The target is protein-L-isoaspartate(D-aspartate) O-methyltransferase from Geodia barretti.

Target sequence: MMAIMAEQLHLEPGCRVLEIGSGTGYNAAILAHIVGDSGGVITVDIDQDIVDEASGNLSKAGDGDVEVVRGDGFEGFSAGQPYDRIMVTVGARDVSPHWVEQLKNGGIMVVPLWFKGFNLSVALEKRDGRP

Starting nanobody, numbered sequentially along the chain: QVQLVESGGGLVQVGGSLRLSCVVSGSVPSSYYIGWYRQAPGKRREMVADILGKGNINYAGSVKGRFTISRDNAKKTSYLQMNNVKPEDTGVYYCRLVKTDDYWGQGTQVTVSS

Predicted complex (target, then binder):
Amino acid sequence: MMAIMAEQLHLEPGCRVLEIGSGTGYNAAILAHIVGDSGGVITVDIDQDIVDEASGNLSKAGDGDVEVVRGDGFEGFSAGQPYDRIMVTVGARDVSPHWVEQLKNGGIMVVPLWFKGFNLSVALEKRDGRP
Amino acid sequence: QVQLVESGGGLVQVGGSLRLSCVVSGSVPSSYYIGWYRQAPGKRREMVADILGKGNINYAGSVKGRFTISRDNAKKTSYLQMNNVKPEDTGVYYCRLVKTDDYWGQGTQVTVSS
């Protein structure tokens, strides 16, 4: 799932990436590696314990410059917008309008979908400044 | 627990330059978002520029090419260099630090006069 989603994002060095759902910080570290020193990764989780754990794990891995923030993932992270890429790593039933608003024109967002017996990741590209 | 103090505001002529500073003190984390925002009278507060812990930067379109954000981590200070200022740049400039909590400075007034 995550490797497929990372490929669908078409990550480039220098991208600013927002991840919704921090988990252990593992995926954020992978994103940080791909975007390189000129890029940036912000990862959001609502649970303070998860934020603390992800921050600690990232620091131990040498990725302490990944920004781990606490917040409602449905709202994205408005302070860091606009983003080149948004990756949703938690289950979502719909695409948040906040995510669409925070994505640059031409930016790519990947959202996981689960159907009975199927796992899908959906790549969405923002066009023409339309929300 | 974290305090932000802006300075460097004042009166500047159209086409001139001004440098704003934001000093961060208290329990400062090792990596944090910092952004400069501004608010003109009767308008919403808007992002001007921001910079991530490693130096990745975003600018608002209205200031791109004229303003430069930077940070000096040793001094715990962010700078906003404003060049070629316009009347539309008039407003109160705030710095913002985001980590677990959302912190704002009290602001510094910039007035662009012809």
């Amino acid at each position: 799932m995550m490797a497929i989603m990372a490929e669908q994002l078409h990550l480039e060095p220098g991208c600013r990436v927002l991840e919704i759902g921090s988990g252990t910080g593992y995926n954020a570290a992978i994103l940080a590696h791909i975007v390189g020193d000129s890029g940036g990764v912000i990862t959001v989780d609502i649970d303070q314990d998860i934020v603390d754990e992800a921050s600690g794990n990232l620091s131990k891995a040498g990725d302490g410059d990944v920004e781990v923030v606490r917040g409602d993932g449905f709202e994205g992270f408005s302070a860091g917008q606009p983003y080149d890429r948004i990756m949703v790593t938690v289950g979502a039933r719909d695409v948040s309008p906040h995510w669409v608003e925070q994505l640059k024109n031409g930016g790519i967002m990947v959202v996981p979908l689960w159907f009975k017996g199927f796992n899908l990741s959906v790549a969405l590209e923002k066009r023409d400044g339309r929300p | 627990q974290v305090q932000l103090v802006e300075s460097g505001g004042g009166l500047v002529q159209v086409g001139g330059s001004l440098r704003l500073s934001c000093v961060v003190s208290g329990s400062v984390p090792s990596s944090y978002y910092i952004g400069w925002y501004r608010q003109a009278p009767g308008k919403r507060r808007e992002m001007v520029a921001d910079i991530l812990g490693k130096g990745n930067i975003n600018y608002a379109g209205s200031v791109k090419g004229r303003f430069t954000i930077s940070r000096d981590n040793a001094k715990k200070t962010s700078y906003l260099q404003m060049n070629n200022v316009k009347p539309e740049d008039t407003g109160v400039y705030y710095c913002r630090l985001v980590k677990t909590d959302d912190y704002w400075g009290q602001g510094t007034q910039v007035t662009v006069s012809s």

Nothing here is measured by experiment; all structures and effects on binding are computational predictions.

What happens when CDR1 takes the substitutions Y32F/Y33D? The mutant ranks far worse, and the model cannot place it reliably. In the parent, Y32 hydrogen-bonds through its backbone to target E67, while Y33 lies against target A79 and G80 and bonds to the A79 backbone. Phenylalanine retains a ring, but aspartate puts a short, charged group on a largely nonpolar patch, so Y33D is the likelier culprit.

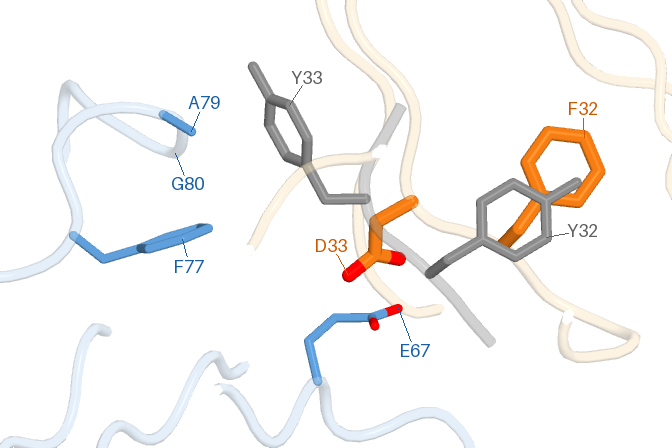
Y32F/Y33D laid onto the parent's pose near target E67, F77, A79 and G80, with old side chains gray, new ones orange and target residues blue. Each close-up shows one of several predicted models, with close polar atoms joined by dashes; the discussion ignores those that don't recur across predictions.

How does D50E/L52I, a conservative pair in CDR2, fare? It is predicted to impair binding severely, leaving no dependable pose. The parent's D50 forms a salt bridge with target R16, and its L52 nestles among target R16, G40, I42 and E67. Glutamate keeps the charge but reaches farther, and isoleucine branches closer to the backbone, so exact shape may matter at either position.

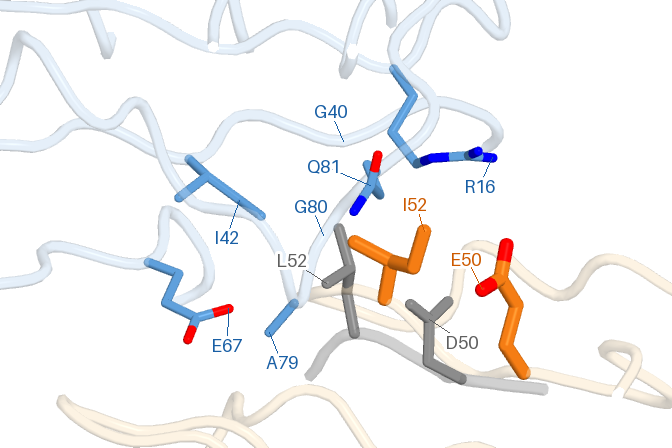
D50E/L52I beside target R16, G40, I42 and E67.

What about Y33F/G55S/T100P, with a substitution in each CDR? This mutant ranks better and becomes the parent. F33 gives up the tyrosine's hydrogen bond but stays against target A79 and G80 and adds contact with I42 and E67. The binder's new S55 bonds to the backbone of target D37, where glycine made no steady contact. P100 makes no lasting contact, and T100 made little. Nearby bonds rearrange too, with several to target E67 lost, so no single substitution can take the credit.

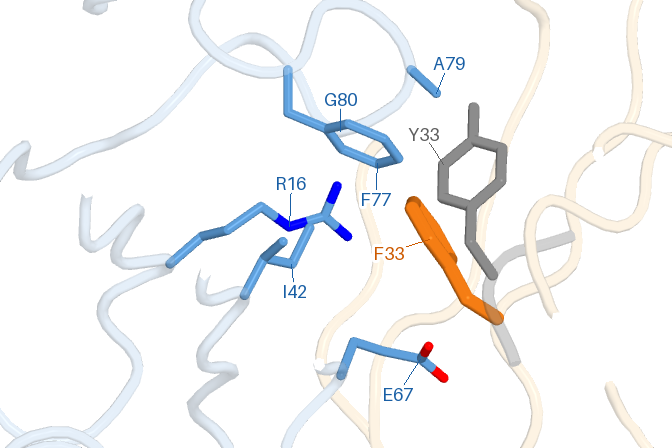
Y33F with target I42, E67, A79 and G80.

Does Y32E/I57W/N58Q make a difference? The ranking is about the same, so the parent stays. E32 settles against target G64, D65 and E67, which the tyrosine now only brushes at E67. Tryptophan at binder position 57 grazes target R16, as isoleucine does. Q58 stays against R16 and moves its hydrogen bonding from the target backbone at P82 to G80 and Q81. These positions appear accommodating, although gains and losses could be cancelling.

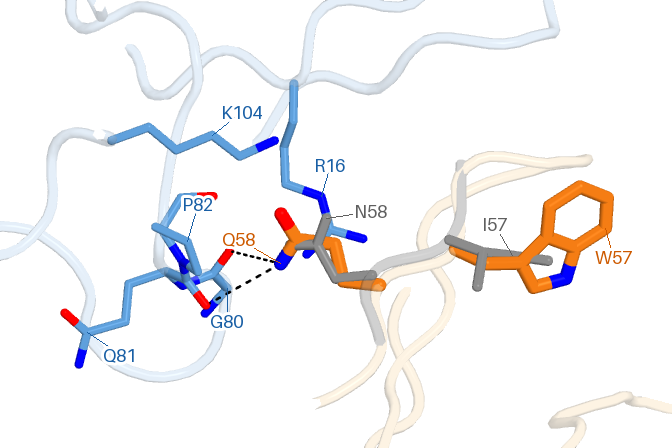
I57W/N58Q near target R16, G80, Q81 and P82.

What does the model make of D50G/V98F? It finds binding far less likely and settles on no reliable pose. Glycine removes the side chain that pairs with target R16. In CDR3, phenylalanine adds considerable bulk where V98 already meets target F77. Either the lost charge or crowding could be responsible.

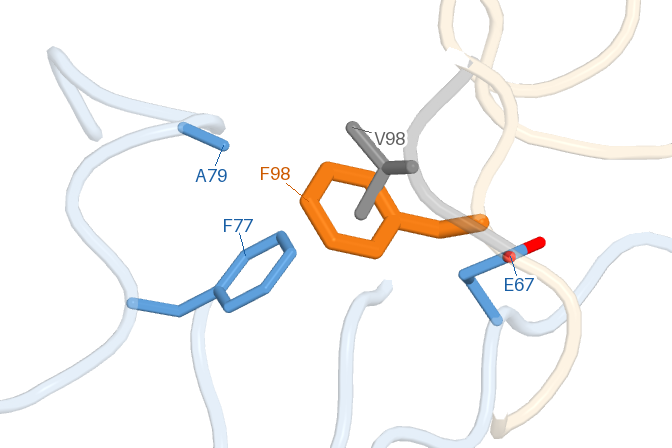
V98F beside target E67, F77 and A79.

And if CDR1 and CDR2 each gain a positive charge, through P29R/I57K? The pair is predicted to improve binding and is carried forward. Direct contacts explain little: R29 just reaches target D52, where proline had no steady partner, and K57 skims target R16 as isoleucine did. Elsewhere, binder Y32 gains contact with target G64 and regains its backbone bond to E67, while some contacts with target D65 disappear. A repositioned CDR1 or general attraction to this acidic target might contribute.

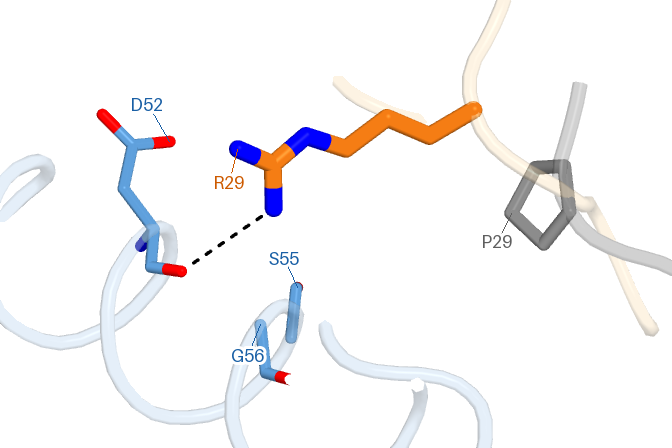
P29R near target D52, S55 and G56, with the old binder laid onto the new pose.

Where does S31K/D50Y/V98I, spread across the three loops, leave us? It ranks far worse, without a trustworthy pose. The parent's S31 has only marginal contact with target E67, and isoleucine modestly enlarges the valine that meets target F77. Tyrosine, however, replaces the acid facing target R16 with a large neutral ring. Binder D50 is a recurring suspect, though it has not been changed alone.

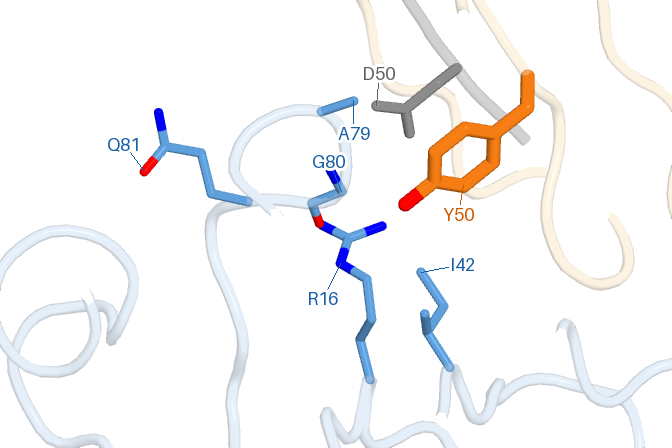
D50Y among target R16, I42, A79, G80 and Q81.

What follows from K57R/R96S, in CDR2 and at the base of CDR3? By the model, this mutant is much less likely to bind. R57 remains at the fringe of target R16, and S96 loses only the arginine's faint contact with target A79. A few contacts even appear elsewhere, so the interface does not explain the drop. Binder R96 may support the loop's shape or supply useful charge, but that is conjecture.

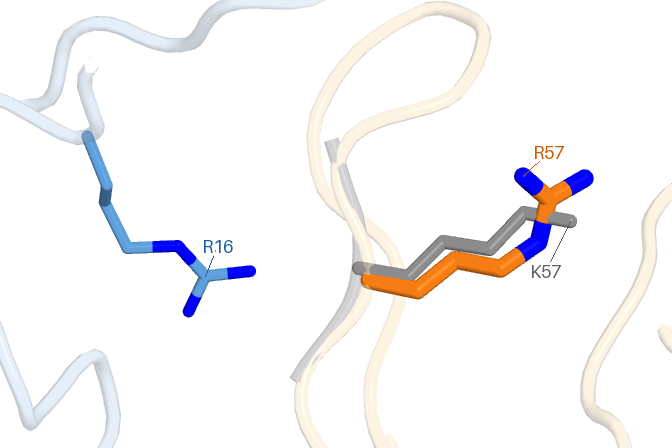
K57R next to target R16.

Suppose two arginines are exchanged, in R29S/R96K? The ranking hardly moves, and the parent is retained. S29 loses the passing contact with target D52, while K96 grazes target A79 just as arginine does. Arginine therefore seems dispensable at binder position 29. The result also fits a preference for a long, basic residue at binder position 96, without proving it.

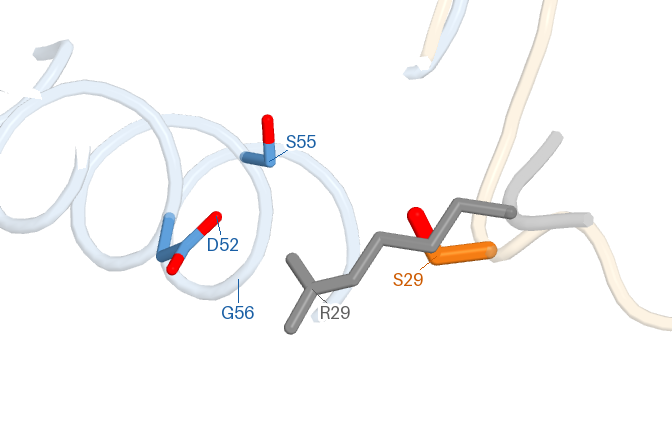
R29S near target D52, S55 and G56.

How do CDR1 and CDR2 respond to F33L/N56R? Predicted binding is heavily impaired, and no convincing pose emerges. Leucine lacks the flat ring that F33 spreads over target I42, E67, A79 and G80. The parent's N56 lies against target G39 and hydrogen-bonds to R16 and to the backbone of G14 and S38. Arginine is probably too long to reproduce that network, and it brings a like charge toward R16. Either substitution could do the damage.

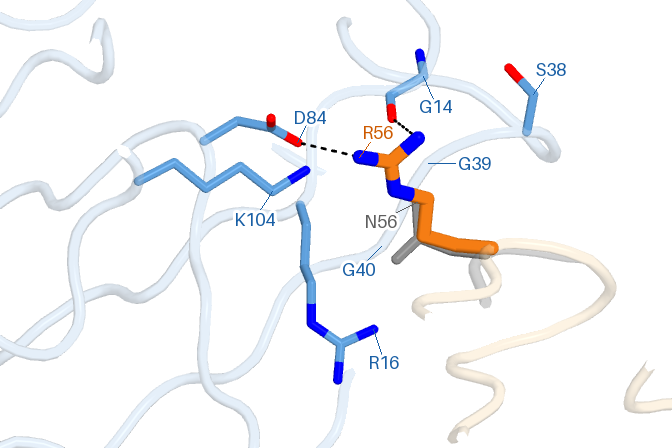
N56R with target G14, R16, S38, G39 and G40.

What if V98F comes with an amide in CDR2, as D50Q/V98F? The mutant ranks far worse, but this time there is a pose to inspect. Q50 hydrogen-bonds to target R16 and the A79 backbone in place of the salt bridge, and binder N56 loses its backbone bond to R16. F98 touches target A79 as well as F77. Neutral hydrogen bonds may be a poor replacement for the charge pair, although the larger ring could also be at fault.

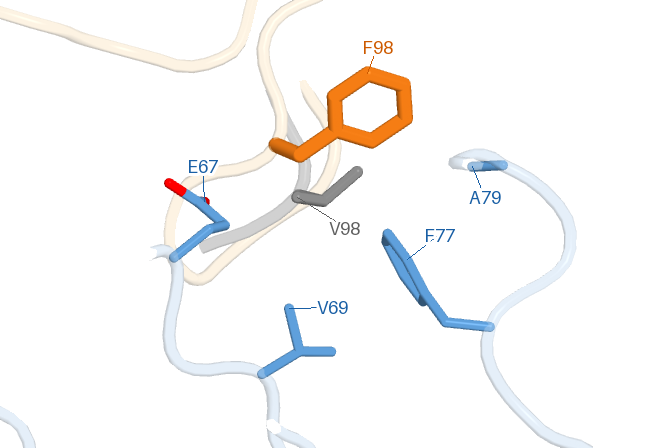
V98F alongside target E67, V69, F77 and A79.

Now what of Y32R/F33W/D50G, with two longer side chains and one removed? Binding is far less likely, by the model. R32 extends the tyrosine's contacts, bonding to the target backbone at D63 and G64. W33 keeps touching target E67 and A79 but leaves I42 and G80. G50 cannot form the salt bridge, and CDR2 loosens elsewhere: binder L52 loses target R16, and binder K54 and S55 lose contacts with target D37. The new CDR1 bonds apparently cannot make up for these losses.

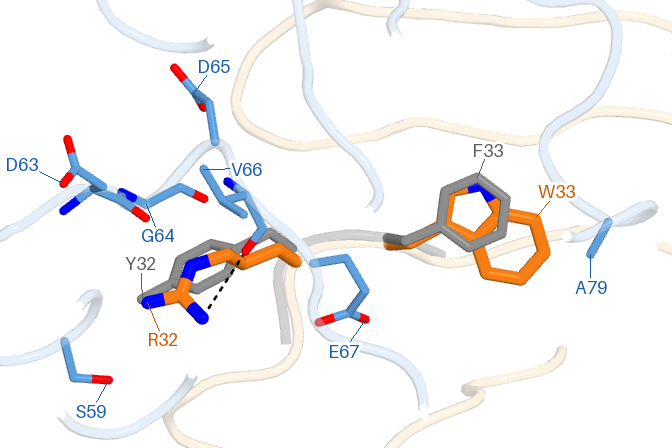
Y32R/F33W near target D63, G64, V66, E67 and A79.

What is the effect of glutamates in CDR2 and CDR3, K54E/D101E? The mutant ranks worse. The parent's K54 forms a salt bridge with target D37, whereas E54 sets a negative charge near that same acid, despite gaining a backbone bond to target D65. Neither residue at binder position 101 holds a contact, so repulsion at position 54 is the natural inference.

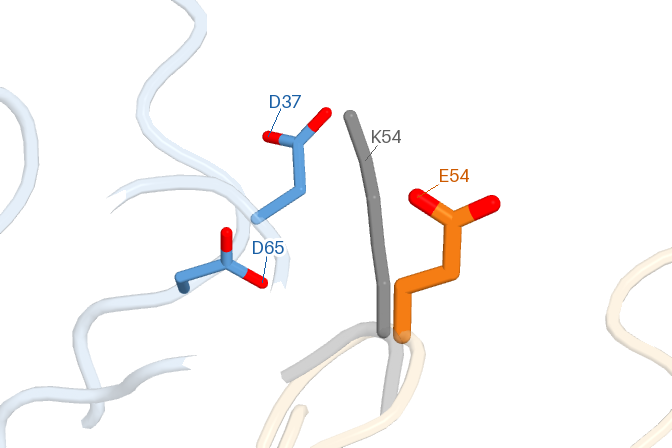
K54E beside target D37 and D65.

How about enlarging two hydrophobic residues with L52F/V98I? This is predicted to impair binding. F52 keeps the leucine's contacts with target G40, V41 and I42 but leaves R16 for V66 and E67. I98 meets target F77 as valine does. Although binder R29 gains a salt bridge to E67, binder Y32 and F33 both lose contacts with that residue, suggesting that the ring at position 52 displaces CDR1.

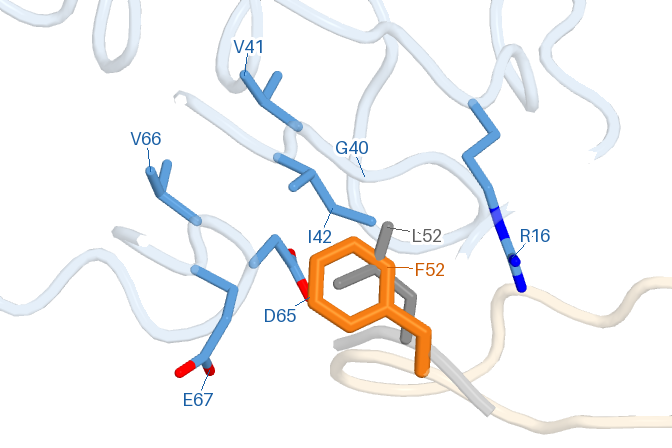
L52F among target R16, G40, V41, I42, V66 and E67.

What does Y32K/D101Q do in CDR1 and CDR3? It ranks better and takes over as the parent. K32 keeps the tyrosine's contact with target G64 and backbone bond to E67, and also lies along V66 and E67. Binder F33 loses target I42 but gains a backbone bond to E67, and binder K99 bonds to target S55 and the V68 backbone. Q101, like the aspartate, has no steady partner. A slender side chain may help CDR1 settle against the target strand; charge alone is an unconvincing explanation, since glutamate is also tolerated at position 32.

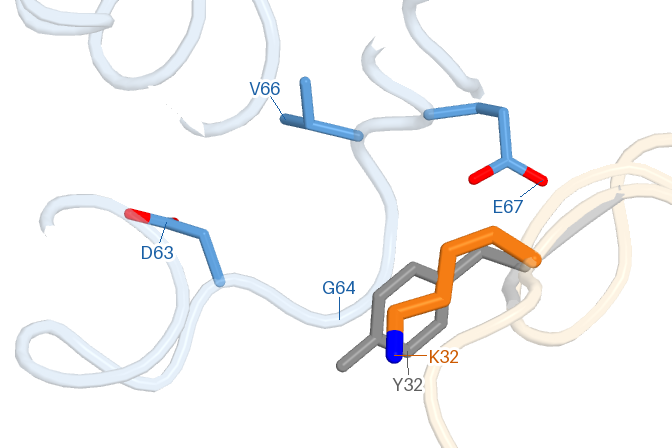
Y32K with target D63, G64, V66 and E67.

What if the ring moves from CDR1 to CDR2, in F33I/L52Y? The mutant is much less likely to bind, by the model. I33 retains only glancing contact with the target patch around A79 and G80 and lacks the phenylalanine's backbone bond to E67. Y52 bonds to the target backbone at V41, D65 and E67 but, like F52, leaves R16. Binder K32 also pulls away from target G64 and V66. Extra hydrogen bonds seem unable to offset a poorer fit.

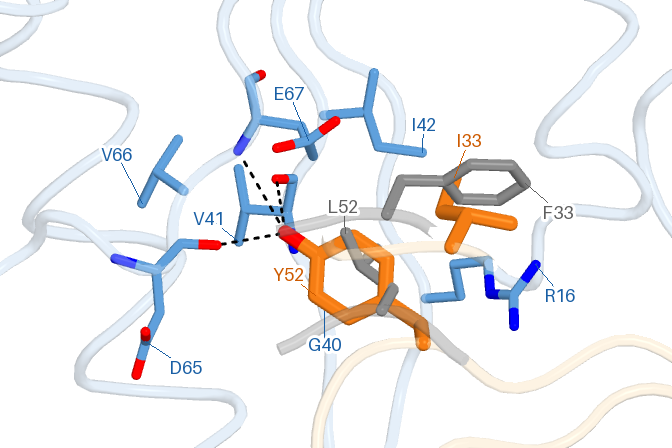
F33I/L52Y near target R16, G40, V41, I42, D65 and E67.

How does K54R/Q101D, in CDR2 and CDR3, compare? Predicted binding is essentially unchanged, and the parent stands. R54 preserves the lysine's salt bridge to target D37 and adds another to D65, while binder K99 pairs with target E67. The restored D101 makes no steady contact. Either basic residue appears to suit position 54, and additional salt bridges do not guarantee a better ranking.

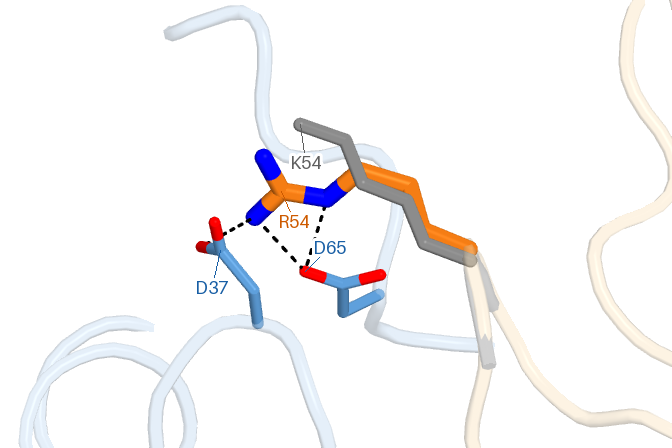
K54R beside target D37 and D65.

What happens when CDR1 and CDR3 each give up a lysine, in K32Y/K99S? The mutant ranks about level with the parent and is not adopted. Y32 keeps the backbone bond to target E67 but loses the lysine's other contacts. S99 bonds to E67 in place of the lysine's bonds to target S55 and V68, and binder R29 picks up target S55. Neither lysine seems indispensable, which cautions against crediting the earlier gain to K32 alone.

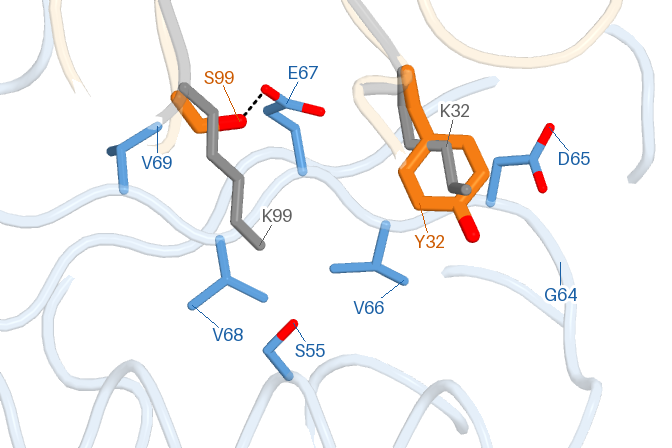
K32Y/K99S near target S55, G64, V66, E67 and V68.

The best design overall carries P29R/Y32K/Y33F/G55S/I57K/T100P/D101Q. It ranks far better than the starting nanobody, with moderate confidence in its predicted interface.

Final sequence: QVQLVESGGGLVQVGGSLRLSCVVSGSVRSSKFIGWYRQAPGKRREMVADILGKSNKNYAGSVKGRFTISRDNAKKTSYLQMNNVKPEDTGVYYCRLVKPQDYWGQGTQVTVSS

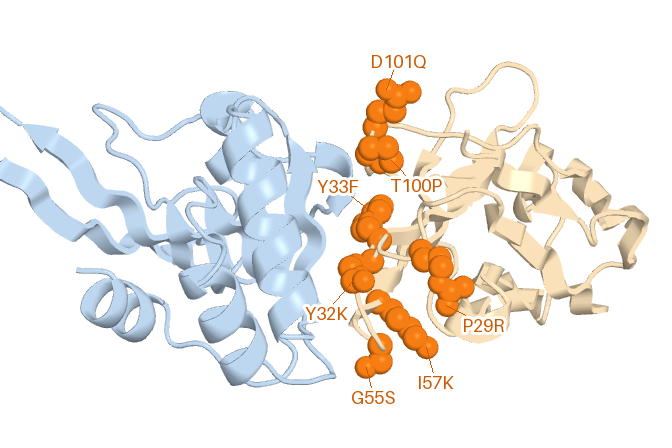
The final complex, with the target pale blue, the binder pale orange and side chains that differ from the start as orange spheres.

So what does this target want from a binder? The predictions favor a closely fitted CDR2: aspartate at position 50 to pair with target R16, leucine at 52 against target G40, V41 and I42, and asparagine at 56 to bond with R16 and the nearby backbone. Target D37 is well served by lysine or arginine at binder position 54, with serine at 55 bonding to its backbone.

In CDR1, they favor phenylalanine at 33 over target A79 and G80, with tyrosine also workable, and backbone hydrogen bonds to target E67. In CDR3, they favor a compact valine at 98 against target F77 and a basic residue at 96. Binder positions 29, 32, 57, 99 and 101 allow more variety.

The changes to avoid, by these predictions, are replacing binder D50 or N56, an acid at 54, a ring at 52, extra bulk at 98, and an aliphatic, acidic or oversized residue at 33. Because every substitution comes with others, these preferences are inferences. Across the mutants, preserving the fit around target R16 and E67 is a better guide to predicted binding than adding contacts.